Student: The target is 3-dehydroquinate dehydratase, with this sequence: MTKTVYVLNGPNLNLLGTREPQVYGSQTLADVEQLCTAACARHGLALVFRQSNHEGALVDWIHEASRLHAAGQLAGVVLNAAAYTHTSVALLDAVKGTGVPVVELHISNVHARESFRHHSYLAGAARAVMCGFGVQGYALAIDGLAQW

The starting design is an 86-residue minibinder: SLLDEMKKMMEGLKQIYKSASPEDKEVIKNAMKAALSLMKRMMKLEREGGSDEEKEATFEQFRAIMRNVLVYLQAKKKEDDDDDSD

Predicted structure:
Amino acid sequence: MTKTVYVLNGPNLNLLGTREPQVYGSQTLADVEQLCTAACARHGLALVFRQSNHEGALVDWIHEASRLHAAGQLAGVVLNAAAYTHTSVALLDAVKGTGVPVVELHISNVHARESFRHHSYLAGAARAVMCGFGVQGYALAIDGLAQW
Amino acid sequence: SLLDEMKKMMEGLKQIYKSASPEDKEVIKNAMKAALSLMKRMMKLEREGGSDEEKEATFEQFRAIMRNVLVYLQAKKKEDDDDDSD
Repeated sequence: MTKTVYVLNGPNLNLLGTREPQVYGSQTLADVEQLCTAACARHGLALVFRQSNHEGALVDWIHEASRLHAAGQLAGVVLNAAAYTHTSVALLDAVKGTGVPVVELHISNVHARESFRHHSYLAGAARAVMCGFGVQGYALAIDGLAQW
Repeated sequence: SLLDEMKKMMEGLKQIYKSASPEDKEVIKNAMKAALSLMKRMMKLEREGGSDEEKEATFEQFRAIMRNVLVYLQAKKKEDDDDDSD
């Protein structure tokens, strides 16, 4: 059964590469998509790559992925929820309620940053948490979930 | 038909496979395995009267597999050309 990876990116990630390069580096979200595309190609996986500043859009995309999951067609979700990681009960409930397998992803090591970034609403429902590998973390997450 | 389009794309990928490097052949082989699975699913849907929605979803997965491998191959070609030009 051919499977799909959803890579979902939360608020402000459309600005990646232009703001705070000392924190996130200079690679853009388009560069991230190319990394994800190459990783999916290595594993014969389809890719859905999306970004939104809107919490509800991310919730809806998790529901969309859940329909593929029920059909045995989902490899997993790589979710970089950005700020919503630290605030969103809605995303937590979407992940728990649908049972989609999620890698929670952060480009930076959030535990080395402000204390309000240390708590994740998603971590308890995610199958894995990965942070601090820069943009290569996206490709590593896909390599990892391809084994699930 | 969608299946006829899938067959044309697969034949194109097979031609690329024949001349690909050993590294690229492995990536193309994974893409061909996934694409063949989707073609078998499409044949089943046509035989058993599957819905238009199921057929379109299957075709979109096929296109995504083909796009991923072609983007990978184009990126490899650009990387190799840049090295040669240095």

Where do they meet?

Tutor: The structures and outcomes here all come from computation, and no affinity is measured. The site spans the target's N-terminal residues, the helix carrying Thr37 to Arg42, the following loop and strand through Leu47, and the region around Gln73.

On the binder's second helix, Val27 rests on target Ala41, Asn30 hydrogen-bonds to the backbone of target Arg42, and Ala34 and Leu38 meet target Thr2. On its third helix, Gln61 hydrogen-bonds to target Thr4 and Gln73, while Ala64, Ile65, Asn68, Val71 and Tyr72 together cover target Thr2, Thr37, Ala38, Ala41, Leu45 and Ala46.

Student: What does S37D do in the binder's second helix?

Tutor: Predicted affinity is much higher. Ser37 only grazes target Met1 and Thr2, whereas Asp37 lies against Met1 and hydrogen-bonds to both the backbone and side chain of Thr2. The carboxylate reaches a little farther and accepts hydrogen bonds well, which probably suits this end of the target chain. The mutant becomes the parent sequence, the baseline for comparison.

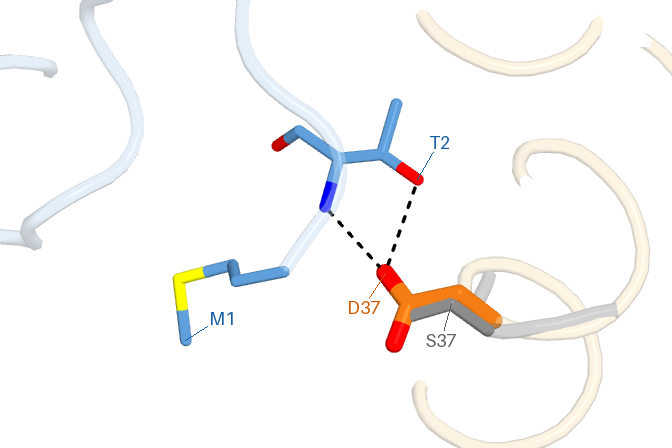
S37D beside target Met1 and Thr2, with the old side chain gray, the new one orange and target residues blue. Throughout, dashed lines are the polar contacts of just the one model drawn; only those that persist from model to model count as bonds in the text.

Student: What about V27L, earlier in that helix?

Tutor: Computed binding goes down sharply. Val27 sits against target Ala41, but with leucine the complex has no reliable placement, so there are no new contacts to read. Both residues are hydrophobic, suggesting that the extra length or different branching fits poorly. Val27 stays.

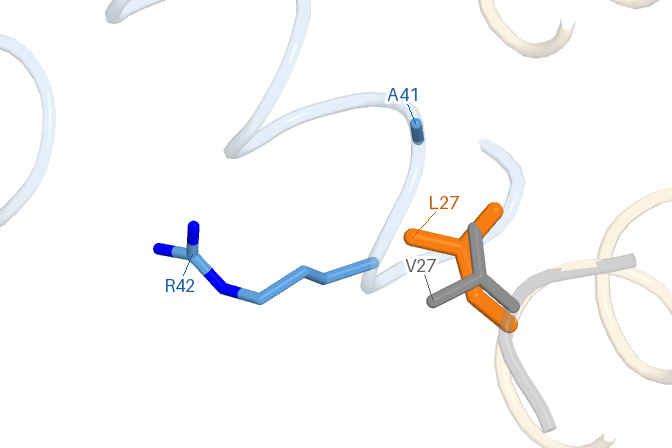
V27L, overlaid on the parent's pose, near target Ala41 and Arg42.

Student: And V27E at the same position?

Tutor: It too is predicted to bind far worse, and its pose is uncertain. Glutamate puts a charge where valine meets the methyl group of target Ala41. Since both replacements are longer than valine, a need for compactness could explain both results, so the parent sequence keeps valine.

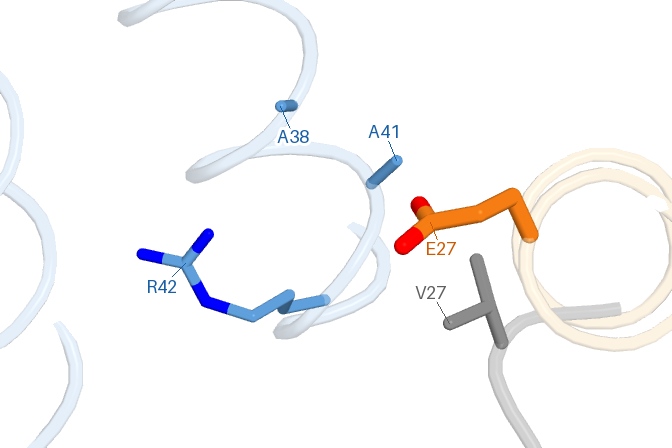
V27E with target Ala38, Ala41 and Arg42.

Student: How does A34F fare?

Tutor: The predicted effect is strongly negative. In the parent sequence, Ala34 nestles against target Thr2 and Gly44, and its backbone hydrogen-bonds to Thr2. The mutant yields no trustworthy pose. Such a close approach probably leaves no room for an aromatic ring, and alanine is retained.

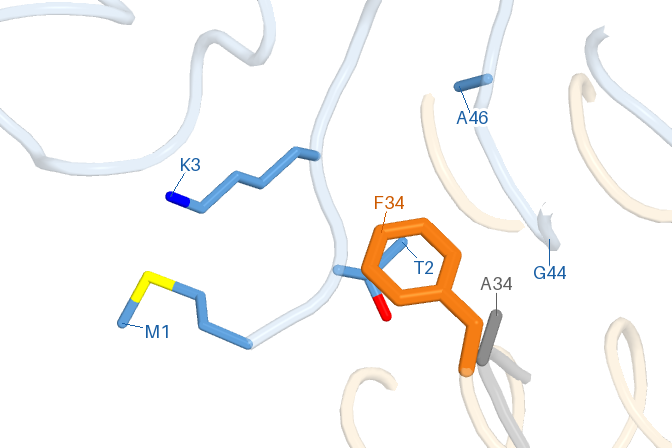
A34F, overlaid on the parent's pose, among target Met1, Thr2, Lys3, Gly44 and Ala46.

Student: What happens with I65H, in the third helix?

Tutor: That edit is predicted to weaken binding greatly. Ile65 bridges target Thr2, Leu45 and Ala46, while the histidine mutant cannot be placed with confidence. A flat, polar ring is plausibly a poor substitute for a branched hydrocarbon on this patch. Ile65 remains.

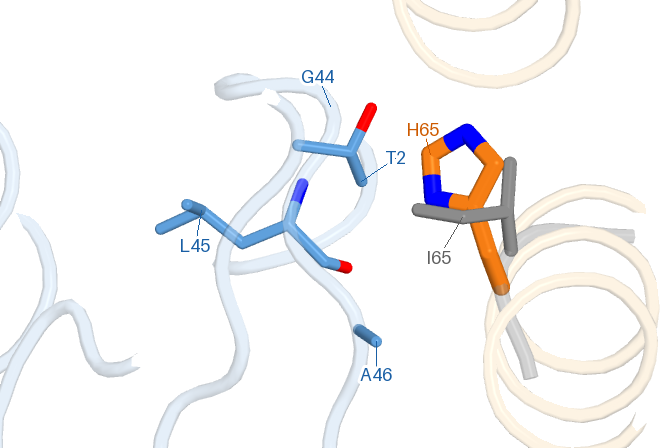
I65H, overlaid on the parent's pose, facing target Thr2, Gly44, Leu45 and Ala46.

Student: And Q61R, one turn away?

Tutor: Predicted affinity is far lower. Gln61 hydrogen-bonds to target Thr4 in the parent sequence, and no dependable pose emerges with arginine. Glutamine can both donate and accept hydrogen bonds, whereas arginine is a longer, charged donor. Either difference might matter, and the edit is dropped.

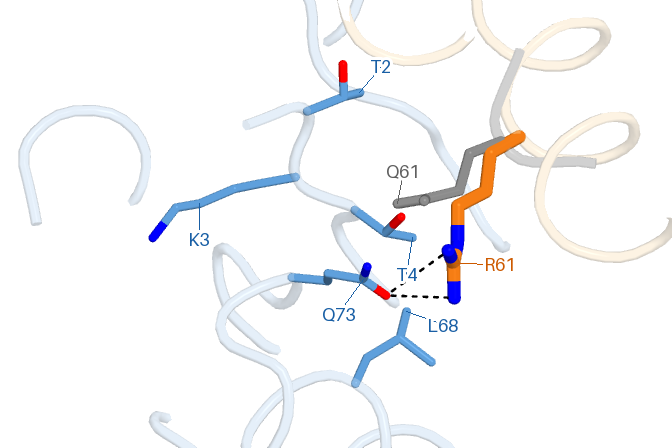
Q61R near target Thr2, Lys3, Thr4, Leu68 and Gln73.

Student: What does D37L give?

Tutor: A large drop in computed binding. Asp37 has hydrogen bonds to target Thr2 and rests on Met1, but Leu37 scarcely reaches either. Leucine is roughly the shape of aspartate without its oxygens, so this supports the idea that the polar group matters more than bulk. Asp37 stays.

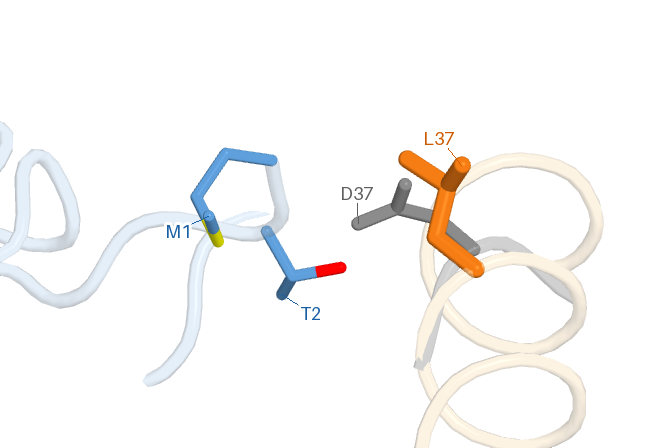
D37L beside target Met1 and Thr2.

Student: What about D4A, in the first helix?

Tutor: Predicted affinity is essentially unchanged. Neither Asp4 nor Ala4 makes a lasting contact with the target, so removing the charge presumably leaves the interface alone. The edit is not carried forward.

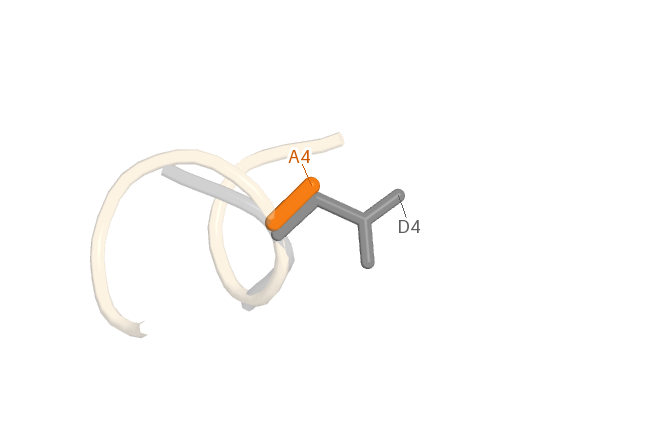
D4A, with no target residue close enough to draw.

Student: How does R41K turn out?

Tutor: The mutant is predicted to bind much worse. The binder's Arg41 leans on target Gln73, which Lys41 only brushes. Both are positive, so charge alone seems insufficient. Arginine's reach and broad, flat guanidinium group may provide a contact that lysine's small amine cannot, and arginine is kept.

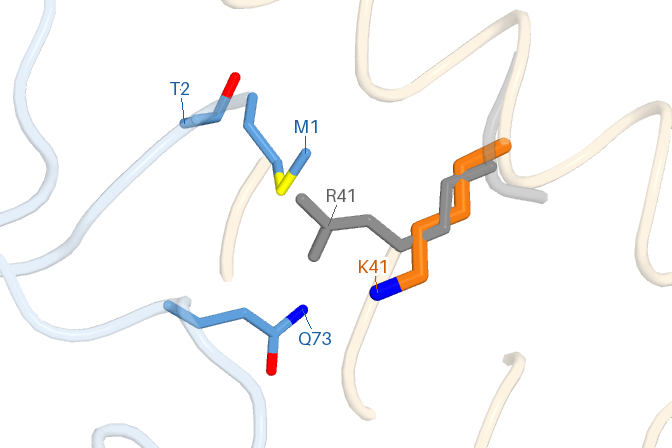
R41K with target Met1, Thr2 and Gln73.

Student: And I65V?

Tutor: Computed binding goes down, by a moderate amount. Ile65 touches target Thr2, Leu45 and Ala46, while valine, one carbon shorter, keeps only Ala46. The reduced coverage may account for the cost in this parent sequence, which keeps isoleucine.

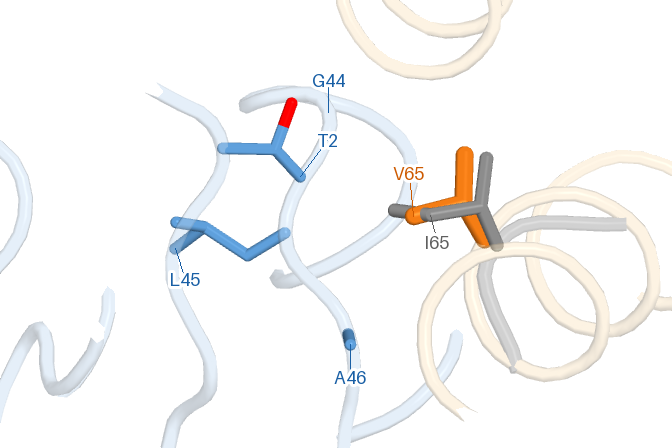
I65V facing target Thr2, Gly44, Leu45 and Ala46.

Student: What does A57L do in the third helix?

Tutor: It is predicted to strengthen binding greatly. Ala57 has no consistent target contact, and Leu57 just skims target Gln73. Meanwhile, the binder's Gln61 trades its hydrogen bond with target Thr4 for one with Gln73. The larger side chain may help settle this edge of the interface, though these modest changes do not fully explain so large a gain. This mutant is the new parent sequence.

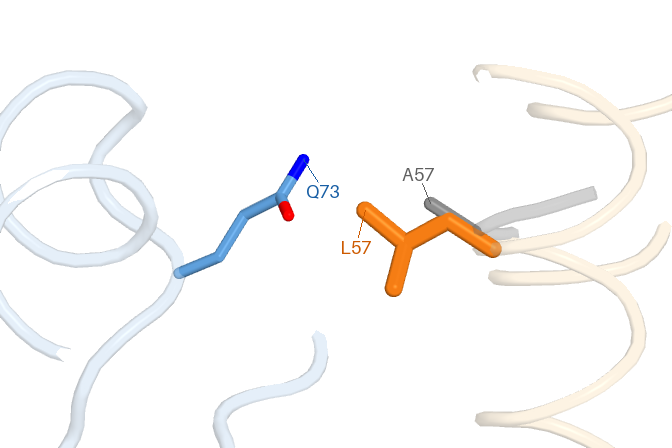
A57L near target Gln73.

Student: What about R67F, farther along that helix?

Tutor: The predicted effect is negative, and large. Arg67 forms a salt bridge with target Glu33, and with phenylalanine the binder's position becomes uncertain. An uncharged ring cannot pair with a carboxylate that way, which is a likely reason. Arg67 is retained.

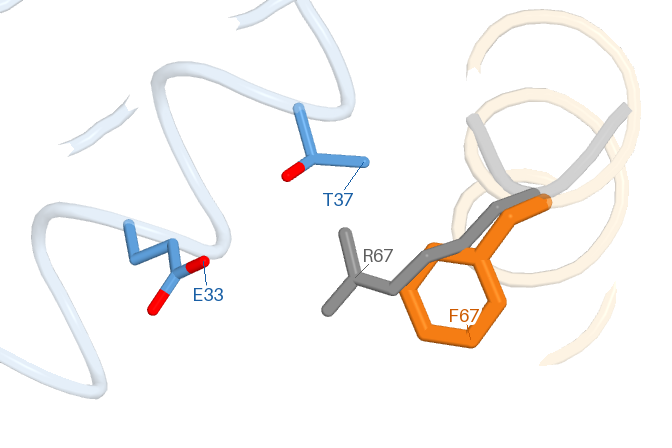
R67F, overlaid on the parent's pose, near target Glu33 and Thr37.

Student: How does A64S compare?

Tutor: Predicted affinity is higher, a clear gain though not a large one. Like Ala64, Ser64 sits against target Ala46, and it adds a hydrogen bond to the backbone of target Leu47. A small hydroxyl can apparently reach the strand's edge without crowding it. The binder's Arg41 also regains its contact with target Gln73, which may contribute. Ser64 joins the parent sequence.

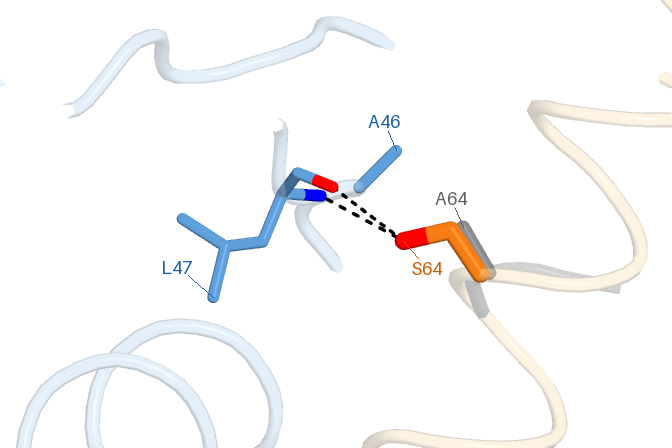
A64S beside target Ala46 and Leu47.

Student: And M39I, in the second helix?

Tutor: Computed binding stays about level. Neither Met39 nor Ile39 engages the target steadily, and exchanging these hydrophobic side chains seems to matter little to the interface. Methionine stays.

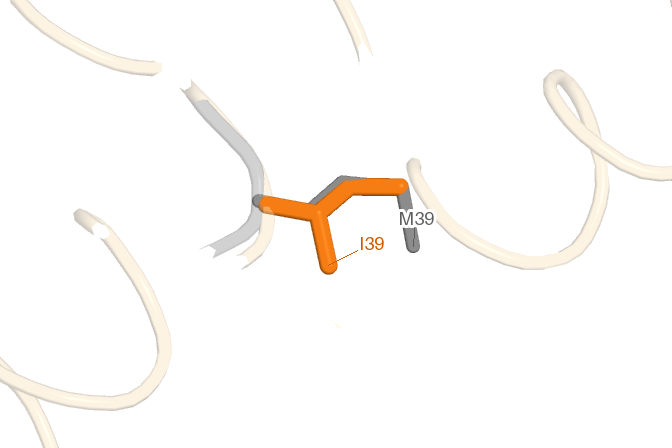
M39I, with no target residue near enough to show.

Student: What does I65V do now that Leu57 and Ser64 are present?

Tutor: This time the predicted effect is about neutral. Valine again keeps target Ala46 and loses Thr2 and Leu45, so the contacts do not explain why the outcomes differ. Perhaps the newer parent sequence depends less on that packing. With nothing gained, Ile65 remains.

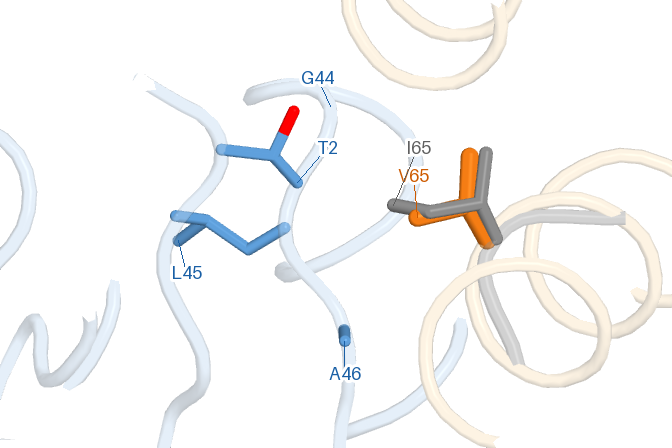
I65V with target Thr2, Gly44, Leu45 and Ala46.

Student: What happens with Q61E?

Tutor: It is predicted to bind worse, by a moderate margin. Gln61 hydrogen-bonds to target Gln73, whereas Glu61 hydrogen-bonds to target Thr4 and lies against Thr4 and Ala46. The whole binder shifts. Its Leu57 now meets target Glu64, and its Glu60 touches target Val48 and forms a salt bridge with target Arg50.

However, binder Val27 leaves target Ala41, Asn30 loses its hydrogen bond to target Arg42, and Asp37 no longer rests on target Met1. Those losses along the second helix appear to outweigh the gains. With arginine also predicted to weaken binding, a neutral amide seems the better match, and Gln61 stays.

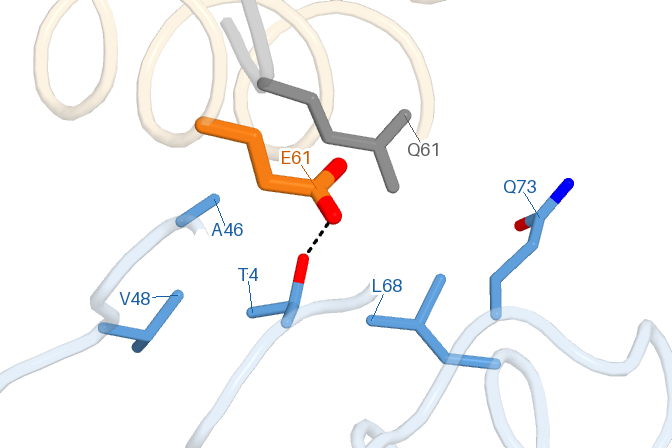
Q61E among target Thr4, Ala46, Val48, Leu68 and Gln73.

Student: Which design comes out best overall?

Tutor: The one carrying S37D, A57L and A64S: SLLDEMKKMMEGLKQIYKSASPEDKEVIKNAMKAALDLMKRMMKLEREGGSDEEKELTFEQFRSIMRNVLVYLQAKKKEDDDDDSD

Its predicted affinity is far higher than the starting design's, and its interface is modelled with confidence. In this complex, the binder's Leu57 rests on target Leu68, a hydrophobic contact that may help explain its benefit.

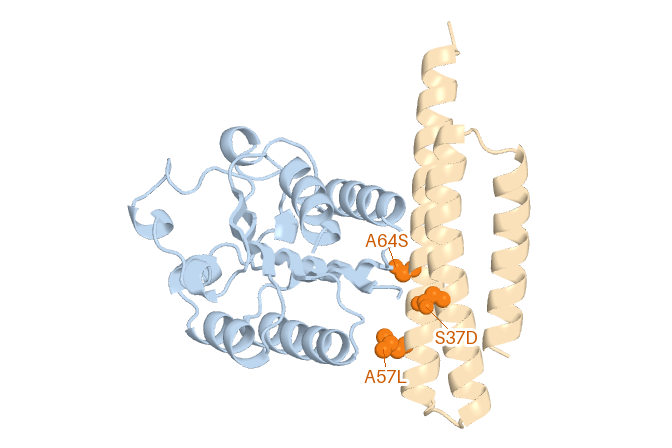
The final complex, with the target pale blue, the binder pale orange and side chains that differ from the start as orange spheres.

Student: So what does this target want from a binder?

Tutor: The predictions favor two helices that combine close packing with well-placed polar groups. On the binder's second helix, they favor compact Val27 against target Ala41, tiny Ala34 beside target Thr2 and Gly44, Asp37 hydrogen-bonding to target Thr2, and Arg41 reaching target Gln73.

On the third helix, they favor Leu57 near target Leu68, neutral Gln61 by target Gln73, Ser64 at the backbone of target Leu47, and Arg67 opposite target Glu33. Position 65 suits a branched hydrocarbon, with isoleucine the safer choice because valine matches it in only one background. The binder's Asn30, Leu38, Asn68, Val71 and Tyr72 also form part of the interface, but no mutant tests them.

The predictions argue against longer side chains at binder position 27, rings at 34, 65 and 67, either charge at 61, leucine at 37 and lysine at 41. The edits at 4 and 39, which lack steady target contacts, make little computed difference. Even a new salt bridge may not pay off if the binder gives up established contacts to make it.